User: The target is Immunity protein 50 from Flavobacteriales: MKMNLSELILERKISDIKIGDNLNHNIEIIKEEEGDIPCIAGFYIRDYFFEIIVAKGIVVGIQFDFQYETRELSFLKFGDVEIVLSENTSLKNFKNFLDKVDIEFETVESKLESTKVILKKSNSSFYFDDENFKLFKLRVF
The starting nanobody, numbered sequentially along its chain: EVQLVESGGGLVQAGGSLRLSCVASGITFSIYWVAWYRQPPGNERDWVATIVVDIPVYADSVKGRFTVSRDNAKNTLYLQMNSLEPEDTATYYCWDDEYQIWGQGTLVTVSS

In silico complex, binder last:
């Protein structure tokens, strides 16, 4: 089943989970609790595993891990132009896509062995491995 | 190189106020998930407050007295500390989730 991640980027939501809303759904949550600090919880939407960042019961971030995502069914689409997002998506191809759809981005190298492409208008970060230049994470706040 | 630098610590009398700053340098970025911790002399580091985007969360011991905020244009995280007590004496550290890094700390001493 295809997963359109454009909704997450453009509307800061996926399915019926939206950044800024209270986490009021009966979903299975896997938490790593460290007292009152924000935590990452896991959940499924249509067989896709997403992680959310929750602070005081409010969804403040959503992230998706592309490591081992080989289905090639996750994608971004803007107008009639689309790109498949998977663990095989290269930094070069992703930047070419953003240029083609005229989306502004900033590239940031990290000391944590990743290169990040930031879409500032949507508070979205795409993470690429510094050794193989392949996509491994999307995080939206 | 990404660095976090705390400032604003010092000696203050009980009941007083201080404002700590944490400046991120080495990149242009938005600070999304950042926190304050403190380490009292001879003790382990304790969580104080977190801000994710614009949502603050506080430890019970500081709720109502401390306010965390940030200025994304300056890449700066703030901790406003009011009604300080001797138990607040500690080295205060900021932490950034994105880069998994700590600052060097700033010492706050609250005298009776």
């Amino acid at each position: 089943m295809k997963m359109n991640l454009s909704e997450l980027i453009l509307e800061r939501k996926i399915s019926d989970i939206k950044i800024g809303d209270n986490l009021n759904h009966n979903i299975e949550i896997i938490k790593e609790e460290e007292g009152d600090i924000p935590c990452i919880a896991g959940f499924y939407i249509r067989d896709y595993f997403f992680e959310i960042i929750v602070a005081k019961g409010i969804v403040v971030g959503i992230q998706f891990d592309f490591q081992y995502e080989t289905r090639e069914l996750s994608f971004l689409k803007f107008g009639d132009v689309e790109i498949v997002l998977s663990e095989n998506t290269s930094l070069k191809n992703f930047k070419n896509f953003l240029d083609k759809v005229d989306i502004e981005f900033e590239t940031v190298e990290s000391k944590l062995e990743s290169t990040k492409v930031i879409l500032k208008k949507s508070n979205s970060s795409f993470y690429f491995d510094d050794e193989n230049f392949k996509l491994f994470k999307l995080r939206v706040f | 190189e990404v660095q976090l630098v705390e400032s604003g610590g010092g000696l203050v009398q009980a009941g007083g106020s201080l404002r700590l700053s944490c400046v991120a340098s080495g990149i242009t970025f938005s600070i999304y998930w950042v926190a304050w911790y403190r380490q009292p002399p001879g003790n382990e580091r304790d969580w104080v407050a977190t801000i994710v985007v614009d949502i603050p969360v506080y430890a019970d011991s500081v709720k109502g007295r401390f306010t965390v905020s940030r200025d994304n244009a300056k890449n700066t995280l703030y901790l406003q500390m009011n009604s300080l007590e001797p138990e607040d004496t500690a080295t205060y550290y900021c932490w950034d989730d994105e880069y998994q890094i700590w600052g060097q700390g700033t010492l706050v001493t609250v005298s009776s």
All structures and binding outcomes here are computed predictions, not assay results.

What is the expected outcome of alanine in place of the binder's Tyr32, with histidine in place of both Ile55 and Tyr99?

Advisor: Probably diminished binding. Originally, Tyr32 rests against target Asn123 and Phe141, Ile55 against target Val60, and Tyr99 against target Ser110. The variant cannot be placed reliably, so lost packing is only a possible cause.

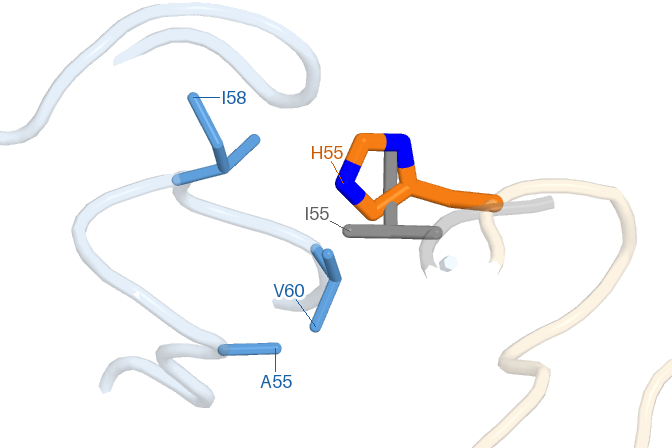
Histidine in place of Ile55 near target Ala55, Ile58 and Val60, with the old side chain gray, the new orange and target residues blue. Here and below, any dashes link polar atoms that lie close in one sampled model; the text goes by what most predictions agree on, which may be fewer bonds.

User: Claim: leucine in place of Thr28, isoleucine in place of Val52 and phenylalanine in place of Tyr99 improve binding. Agree or disagree?

Advisor: Disagree; predicted binding is about equal, so the start remains the working design. Ile52 meets target Pro38, Val60 and Phe141, as valine does. Phe99 trades target Ser110 for Val108, and Leu28 finds no lasting partner.

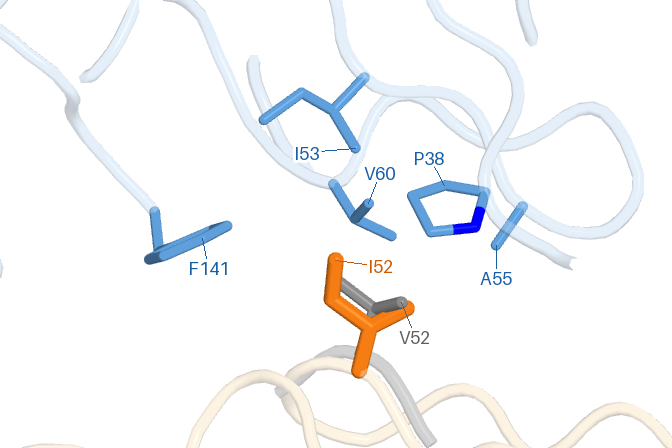
Isoleucine in place of Val52, with target Pro38, Val60 and Phe141.

User: Is complex formation favoured by aspartate in place of Val53, isoleucine in place of Val57 and leucine in place of Glu98?

Advisor: Strongly disfavoured, by prediction, with no dependable pose. Plausible costs are a charge beside the target's hydrophobic Phe141 and the loss of Glu98's salt bridges to target Lys116 and Arg139.

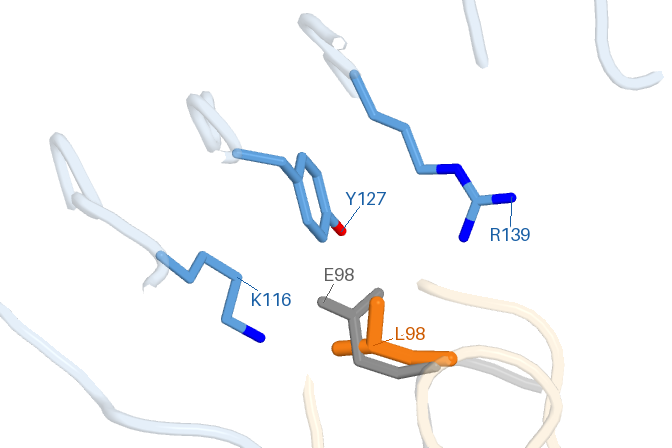
Leucine in place of Glu98, overlaid on the earlier pose, with target Lys116, Tyr127 and Arg139.

User: What is expected from leucine in place of Phe29 and asparagine in place of both Tyr32 and Asp97?

Advisor: Probably improved binding; this becomes the working design. Leu29 reaches target Ile118 and Lys120, whereas phenylalanine has no stable contact. Asn32 hydrogen-bonds to target Asn123 while staying against Phe141, and Asn97 replaces the salt bridge to target Arg139 with a hydrogen bond. Compact amides may suit these polar partners, though no mutation is isolated.

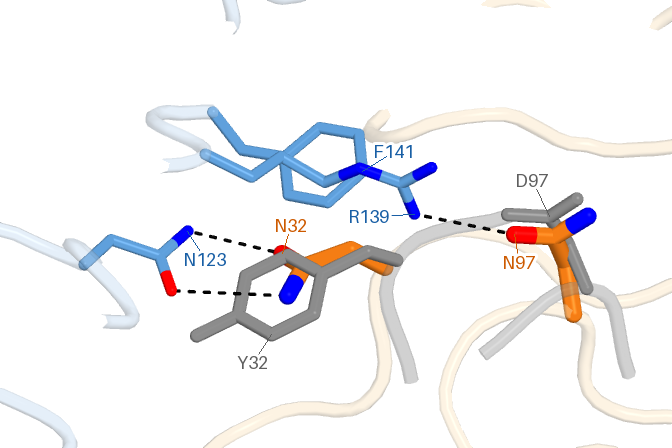
Asparagine in place of Tyr32 and Asp97, with target Asn123, Arg139 and Phe141.

User: Claim: tyrosine in place of Asn32, isoleucine in place of Val52 and asparagine in place of Gln100 make a better binder. Agree?

Advisor: Disagree; predicted binding is worse. Ile52 keeps valine's partners, but Tyr32 loses target Asn123 and Phe141, and Asn100 leaves target Leu112 to graze Glu113. Either loss could contribute.

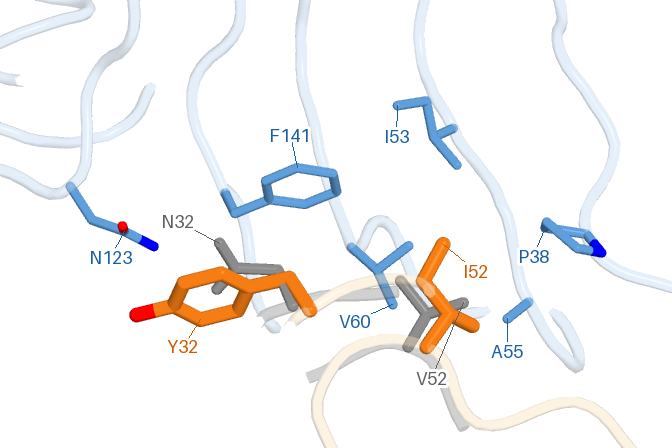
Isoleucine in place of Val52 and tyrosine in place of Asn32, with target Pro38, Asn123 and Phe141.

User: Is the complex favoured by phenylalanine in place of both Leu29 and Ile55, with threonine in place of Val52?

Advisor: Disfavoured, in the model. The pose shifts: Phe29 loses target Ile118 and Lys120, Thr52 loses target Pro38, and Phe55 lies against target Gly20 and Val60. Binder Asn32 also loses its hydrogen bond. Added bulk and polarity may fit this hydrophobic patch poorly.

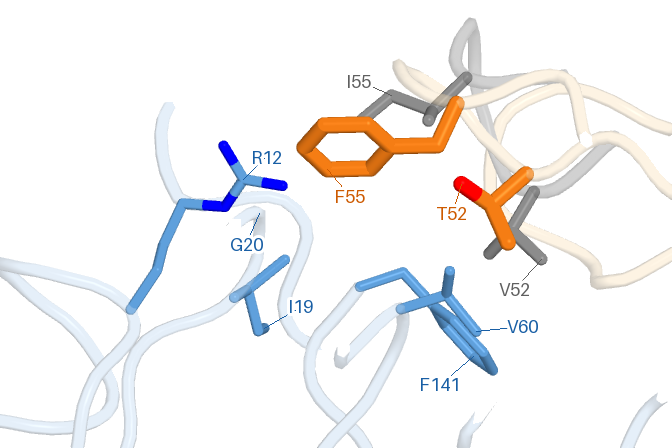
Phenylalanine in place of Ile55 and threonine in place of Val52, with target Gly20, Val60 and Phe141 and the old binder overlaid on the new pose.

User: What should follow from histidine in place of Ile27, valine in place of Asn32 and isoleucine in place of Val52?

Advisor: Probably diminished binding. His27 still touches target Val108, and Ile52 retains its neighbours. Val32 keeps target Phe141, but its side chain cannot hydrogen-bond to target Asn123, which may matter.

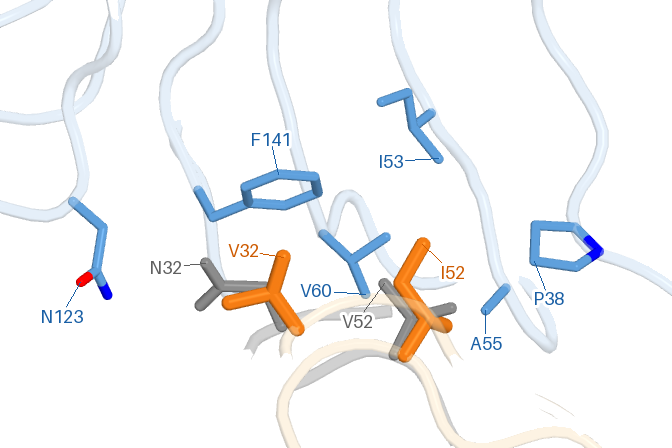
Isoleucine in place of Val52 and valine in place of Asn32, with target Val60, Asn123 and Phe141.

User: Claim: tyrosine in place of Asn32, aspartate in place of Asn97 and asparagine in place of Gln100 strengthen binding. Agree?

Advisor: Disagree; predicted binding is far worse. The replaced residues contact target Asn123, Phe141, Arg139 and Leu112, but without a trustworthy pose, the new contacts are unknown.

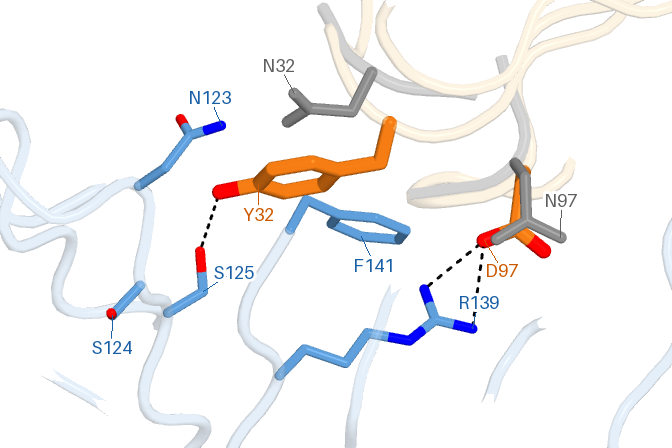
Tyrosine in place of Asn32 and aspartate in place of Asn97, with target Asn123, Arg139 and Phe141.

User: Is association favoured by isoleucine in place of both Leu29 and Val53, with leucine in place of Glu98?

Advisor: Strongly disfavoured, as modelled. Both isoleucines preserve existing contacts. Leu98 keeps a backbone hydrogen bond to target Lys116 but packs there instead of on Phe141. Removing an acid near the target's positive Lys116 and Arg139 may be costly.

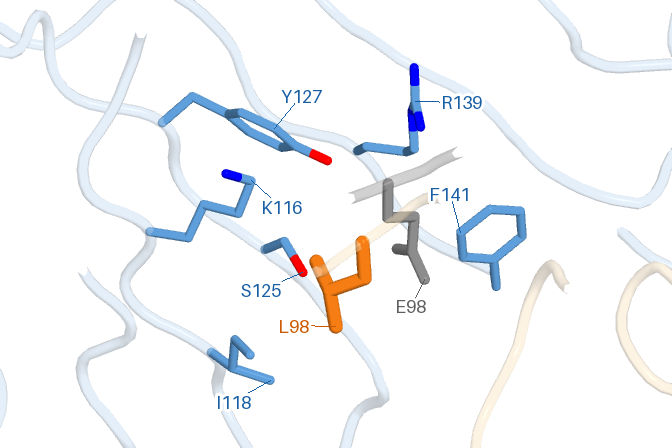
Leucine in place of Glu98, with target Lys116, Arg139 and Phe141.

User: What is expected from tyrosine in place of Asn32 and isoleucine in place of Val52?

Advisor: Probably diminished binding. Here Tyr32 keeps the hydrogen bond to target Asn123 and the contact with Phe141, while Ile52 keeps its partners. The contacts do not explain the decline.

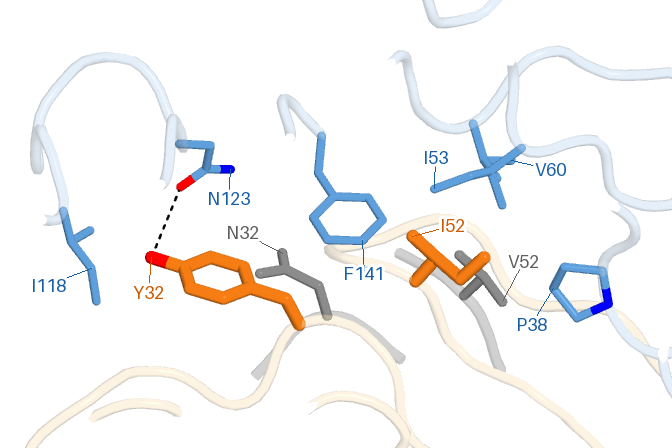
Isoleucine in place of Val52 and tyrosine in place of Asn32, with target Val60, Asn123 and Phe141.

User: Claim: serine in place of Asn97, asparagine in place of Gln100 and valine in place of Ile101 improve the working design. Agree?

Advisor: Disagree; computed binding is far worse. Val101 picks up target Leu112 as Asn100 lets it go. Ser97 only brushes target Arg139, perhaps being too short for asparagine's hydrogen bond.

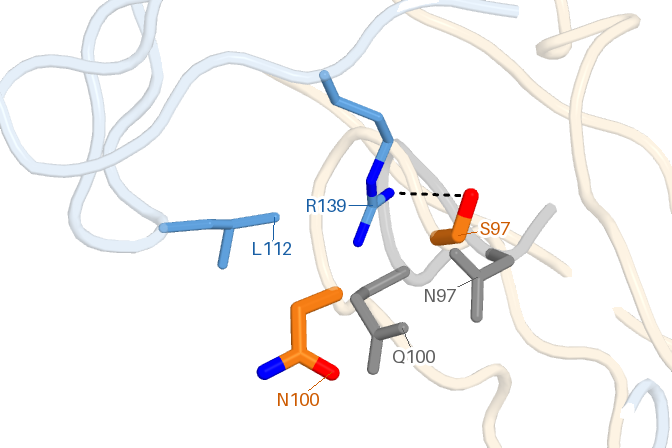
Serine in place of Asn97 and asparagine in place of Gln100, with target Leu112 and Arg139.

User: Is complex formation favoured by glycine in place of Asp54 and asparagine in place of Gln100?

Advisor: Favoured, by prediction, and both are carried forward. Asn100 exchanges packing on target Leu112 for a hydrogen bond to Glu113. Binder Tyr37 and Thr50 gain hydrogen bonds to target Asp36 and the Ile37 backbone, although binder Leu29 disengages. Position 54 has no lasting contact either way, but since Asn100 also appears in weaker variants, glycine's flexibility or the removed charge may help.

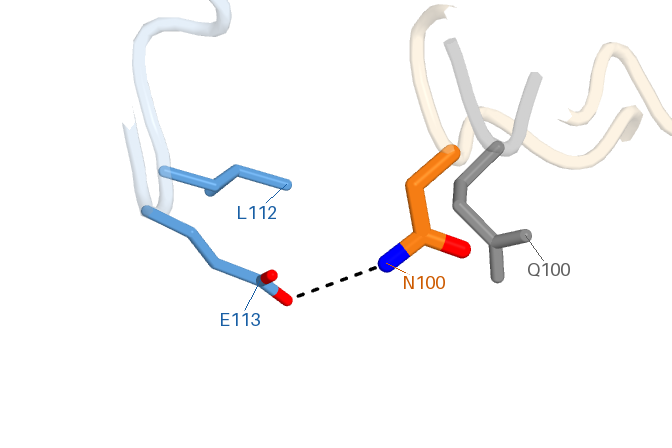
Asparagine in place of Gln100, with target Leu112 and Glu113.

User: What is expected from lysine in place of Asn97 and aspartate in place of Glu98?

Advisor: Probably greatly diminished binding, and no reliable pose emerges. Lysine may repel target Arg139, asparagine's hydrogen-bond partner, while aspartate shortens a side chain that now only skims the target.

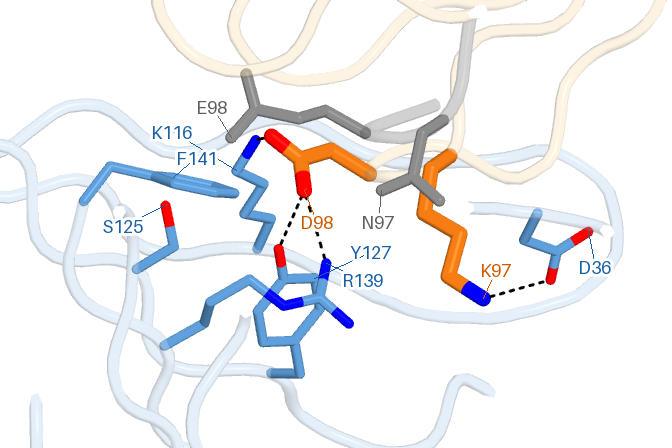
Aspartate in place of Glu98 and lysine in place of Asn97, with target Lys116 and Arg139.

User: Claim: proline in place of Ile31, isoleucine in place of Val52 and asparagine in place of Tyr99 make a better binder. Agree?

Advisor: Agree; predicted binding improves, and all three join the working design. Here Val52 touches only target Pro38, whereas the larger isoleucine also reaches Val60 and Phe141. Asn99 gives up target Val108 to hydrogen-bond with Lys116. Position 31 stays without a steady partner, and the contributions cannot be separated.

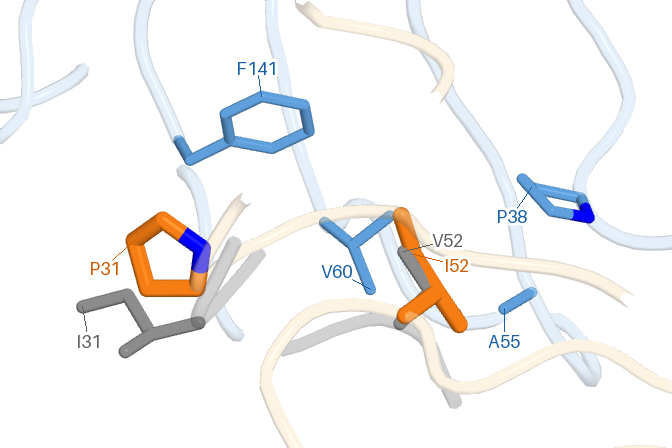
Isoleucine in place of Val52 and proline in place of Ile31, with target Pro38, Val60 and Phe141.

User: Is the complex favoured by aspartate in place of Asn97 and phenylalanine in place of Ile101?

Advisor: Strongly disfavoured, in the model. Asp97 forms a salt bridge with target Arg139 and Phe101 keeps target Leu112, so these contacts offer little explanation. Elsewhere, binder Ile27, Trp33 and Glu98 each lose a packing partner, which may outweigh the charge pairing.

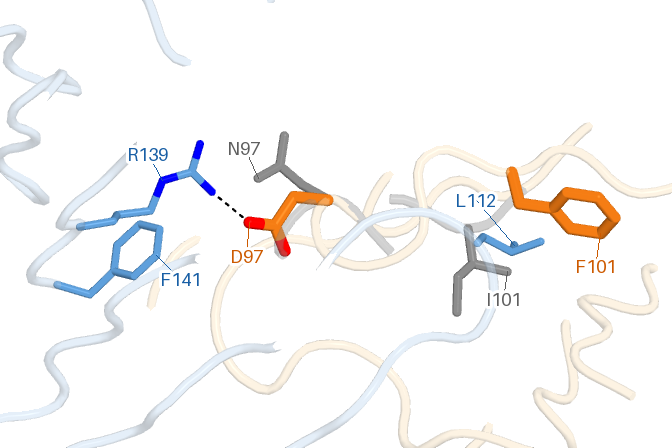
Aspartate in place of Asn97 and phenylalanine in place of Ile101, with target Leu112, Arg139 and Phe141.

User: What should follow from leucine in place of Ile52, valine in place of Glu98 and glutamate in place of Ile101?

Advisor: Probably much weaker binding. The variant's placement is uncertain, but leucine may fit differently against target Pro38, Val60 and Phe141, valine removes an acid, and glutamate puts charge where isoleucine meets target Leu112.

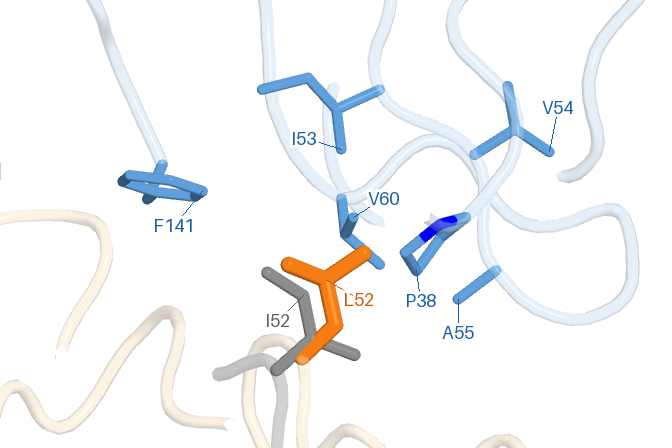
Leucine in place of Ile52, with target Pro38, Val60 and Phe141.

User: Claim: glycine in place of Asn97 and glutamine in place of Glu98 improve binding. Agree?

Advisor: Disagree; expected binding is far worse. Gln98 adds hydrogen bonds to target Ser125 and, through backbone, Tyr127, but Gly97 loses the bond to target Arg139. That loss, or the missing charge at 98, may outweigh the gains.

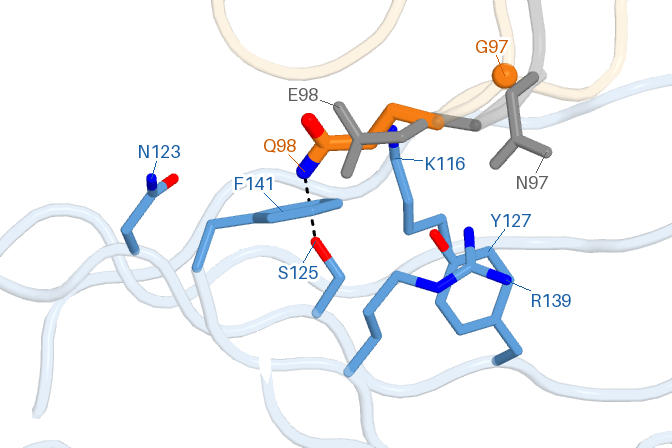
Glutamine in place of Glu98 and glycine in place of Asn97, with target Ser125, Tyr127 and Arg139.

User: Is association favoured by glutamine in place of Ile27, arginine in place of Asn32 and valine in place of Asn99?

Advisor: Disfavoured, as computed. Gln27 retains target Val108. Arg32 hydrogen-bonds to target Asn123 and Ser125 but brings positive charge near target Lys116, while Val99 abandons that lysine for target Ser110. Repulsion and the lost bond may both count.

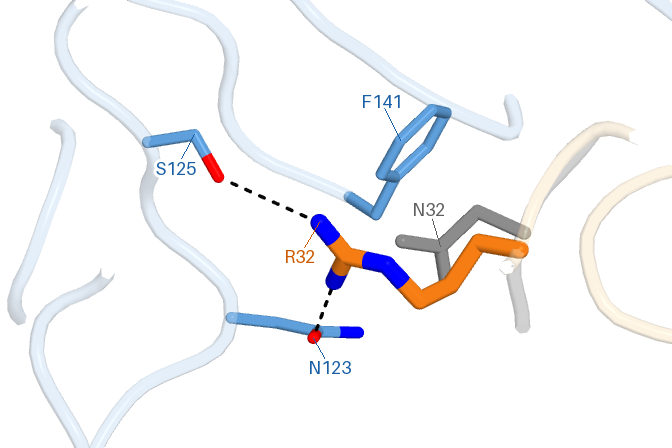
Arginine in place of Asn32, with target Asn123, Ser125 and Phe141.

User: Which design is best overall?

Advisor: The one carrying Leu29, Pro31, Asn32, Ile52, Gly54, Asn97, Asn99 and Asn100 has a confidently modelled interface and is predicted to bind far better than the start: EVQLVESGGGLVQAGGSLRLSCVASGITLSPNWVAWYRQPPGNERDWVATIIVGIPVYADSVKGRFTVSRDNAKNTLYLQMNSLEPEDTATYYCWDNENNIWGQGTLVTVSS

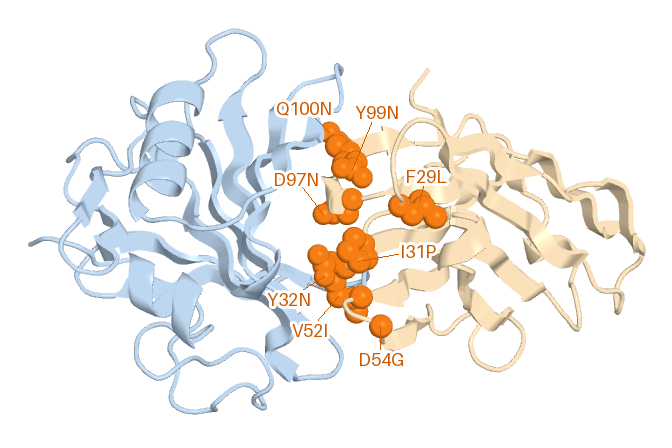
The final complex, with the target pale blue, the binder pale orange and mutated side chains as orange spheres.

User: What does this target want from a binder?

Advisor: The predictions favour a hydrophobic centre, with binder Trp33, Ile52 and Val53 covering target Pro38, Val60 and Phe141. Beside it, binder Tyr37, Trp47 and Thr50 hold the target's Asp36–Ile37 loop, and isoleucines at 27 and 101 meet target Val108 and Leu112. They also favour small neutral amides: asparagines at 32, 97, 99 and 100 hydrogen-bond to target Asn123, Arg139, Lys116 and Glu113, respectively.

Because mutations come in groups, individual preferences are inferred. Still, every variant replacing binder Asn32 is predicted to bind worse, and every one replacing Asn97 or Glu98 far worse. The predictions favour keeping those three, and avoiding both charge against the hydrophobic centre and positive side chains near target Lys116 and Arg139.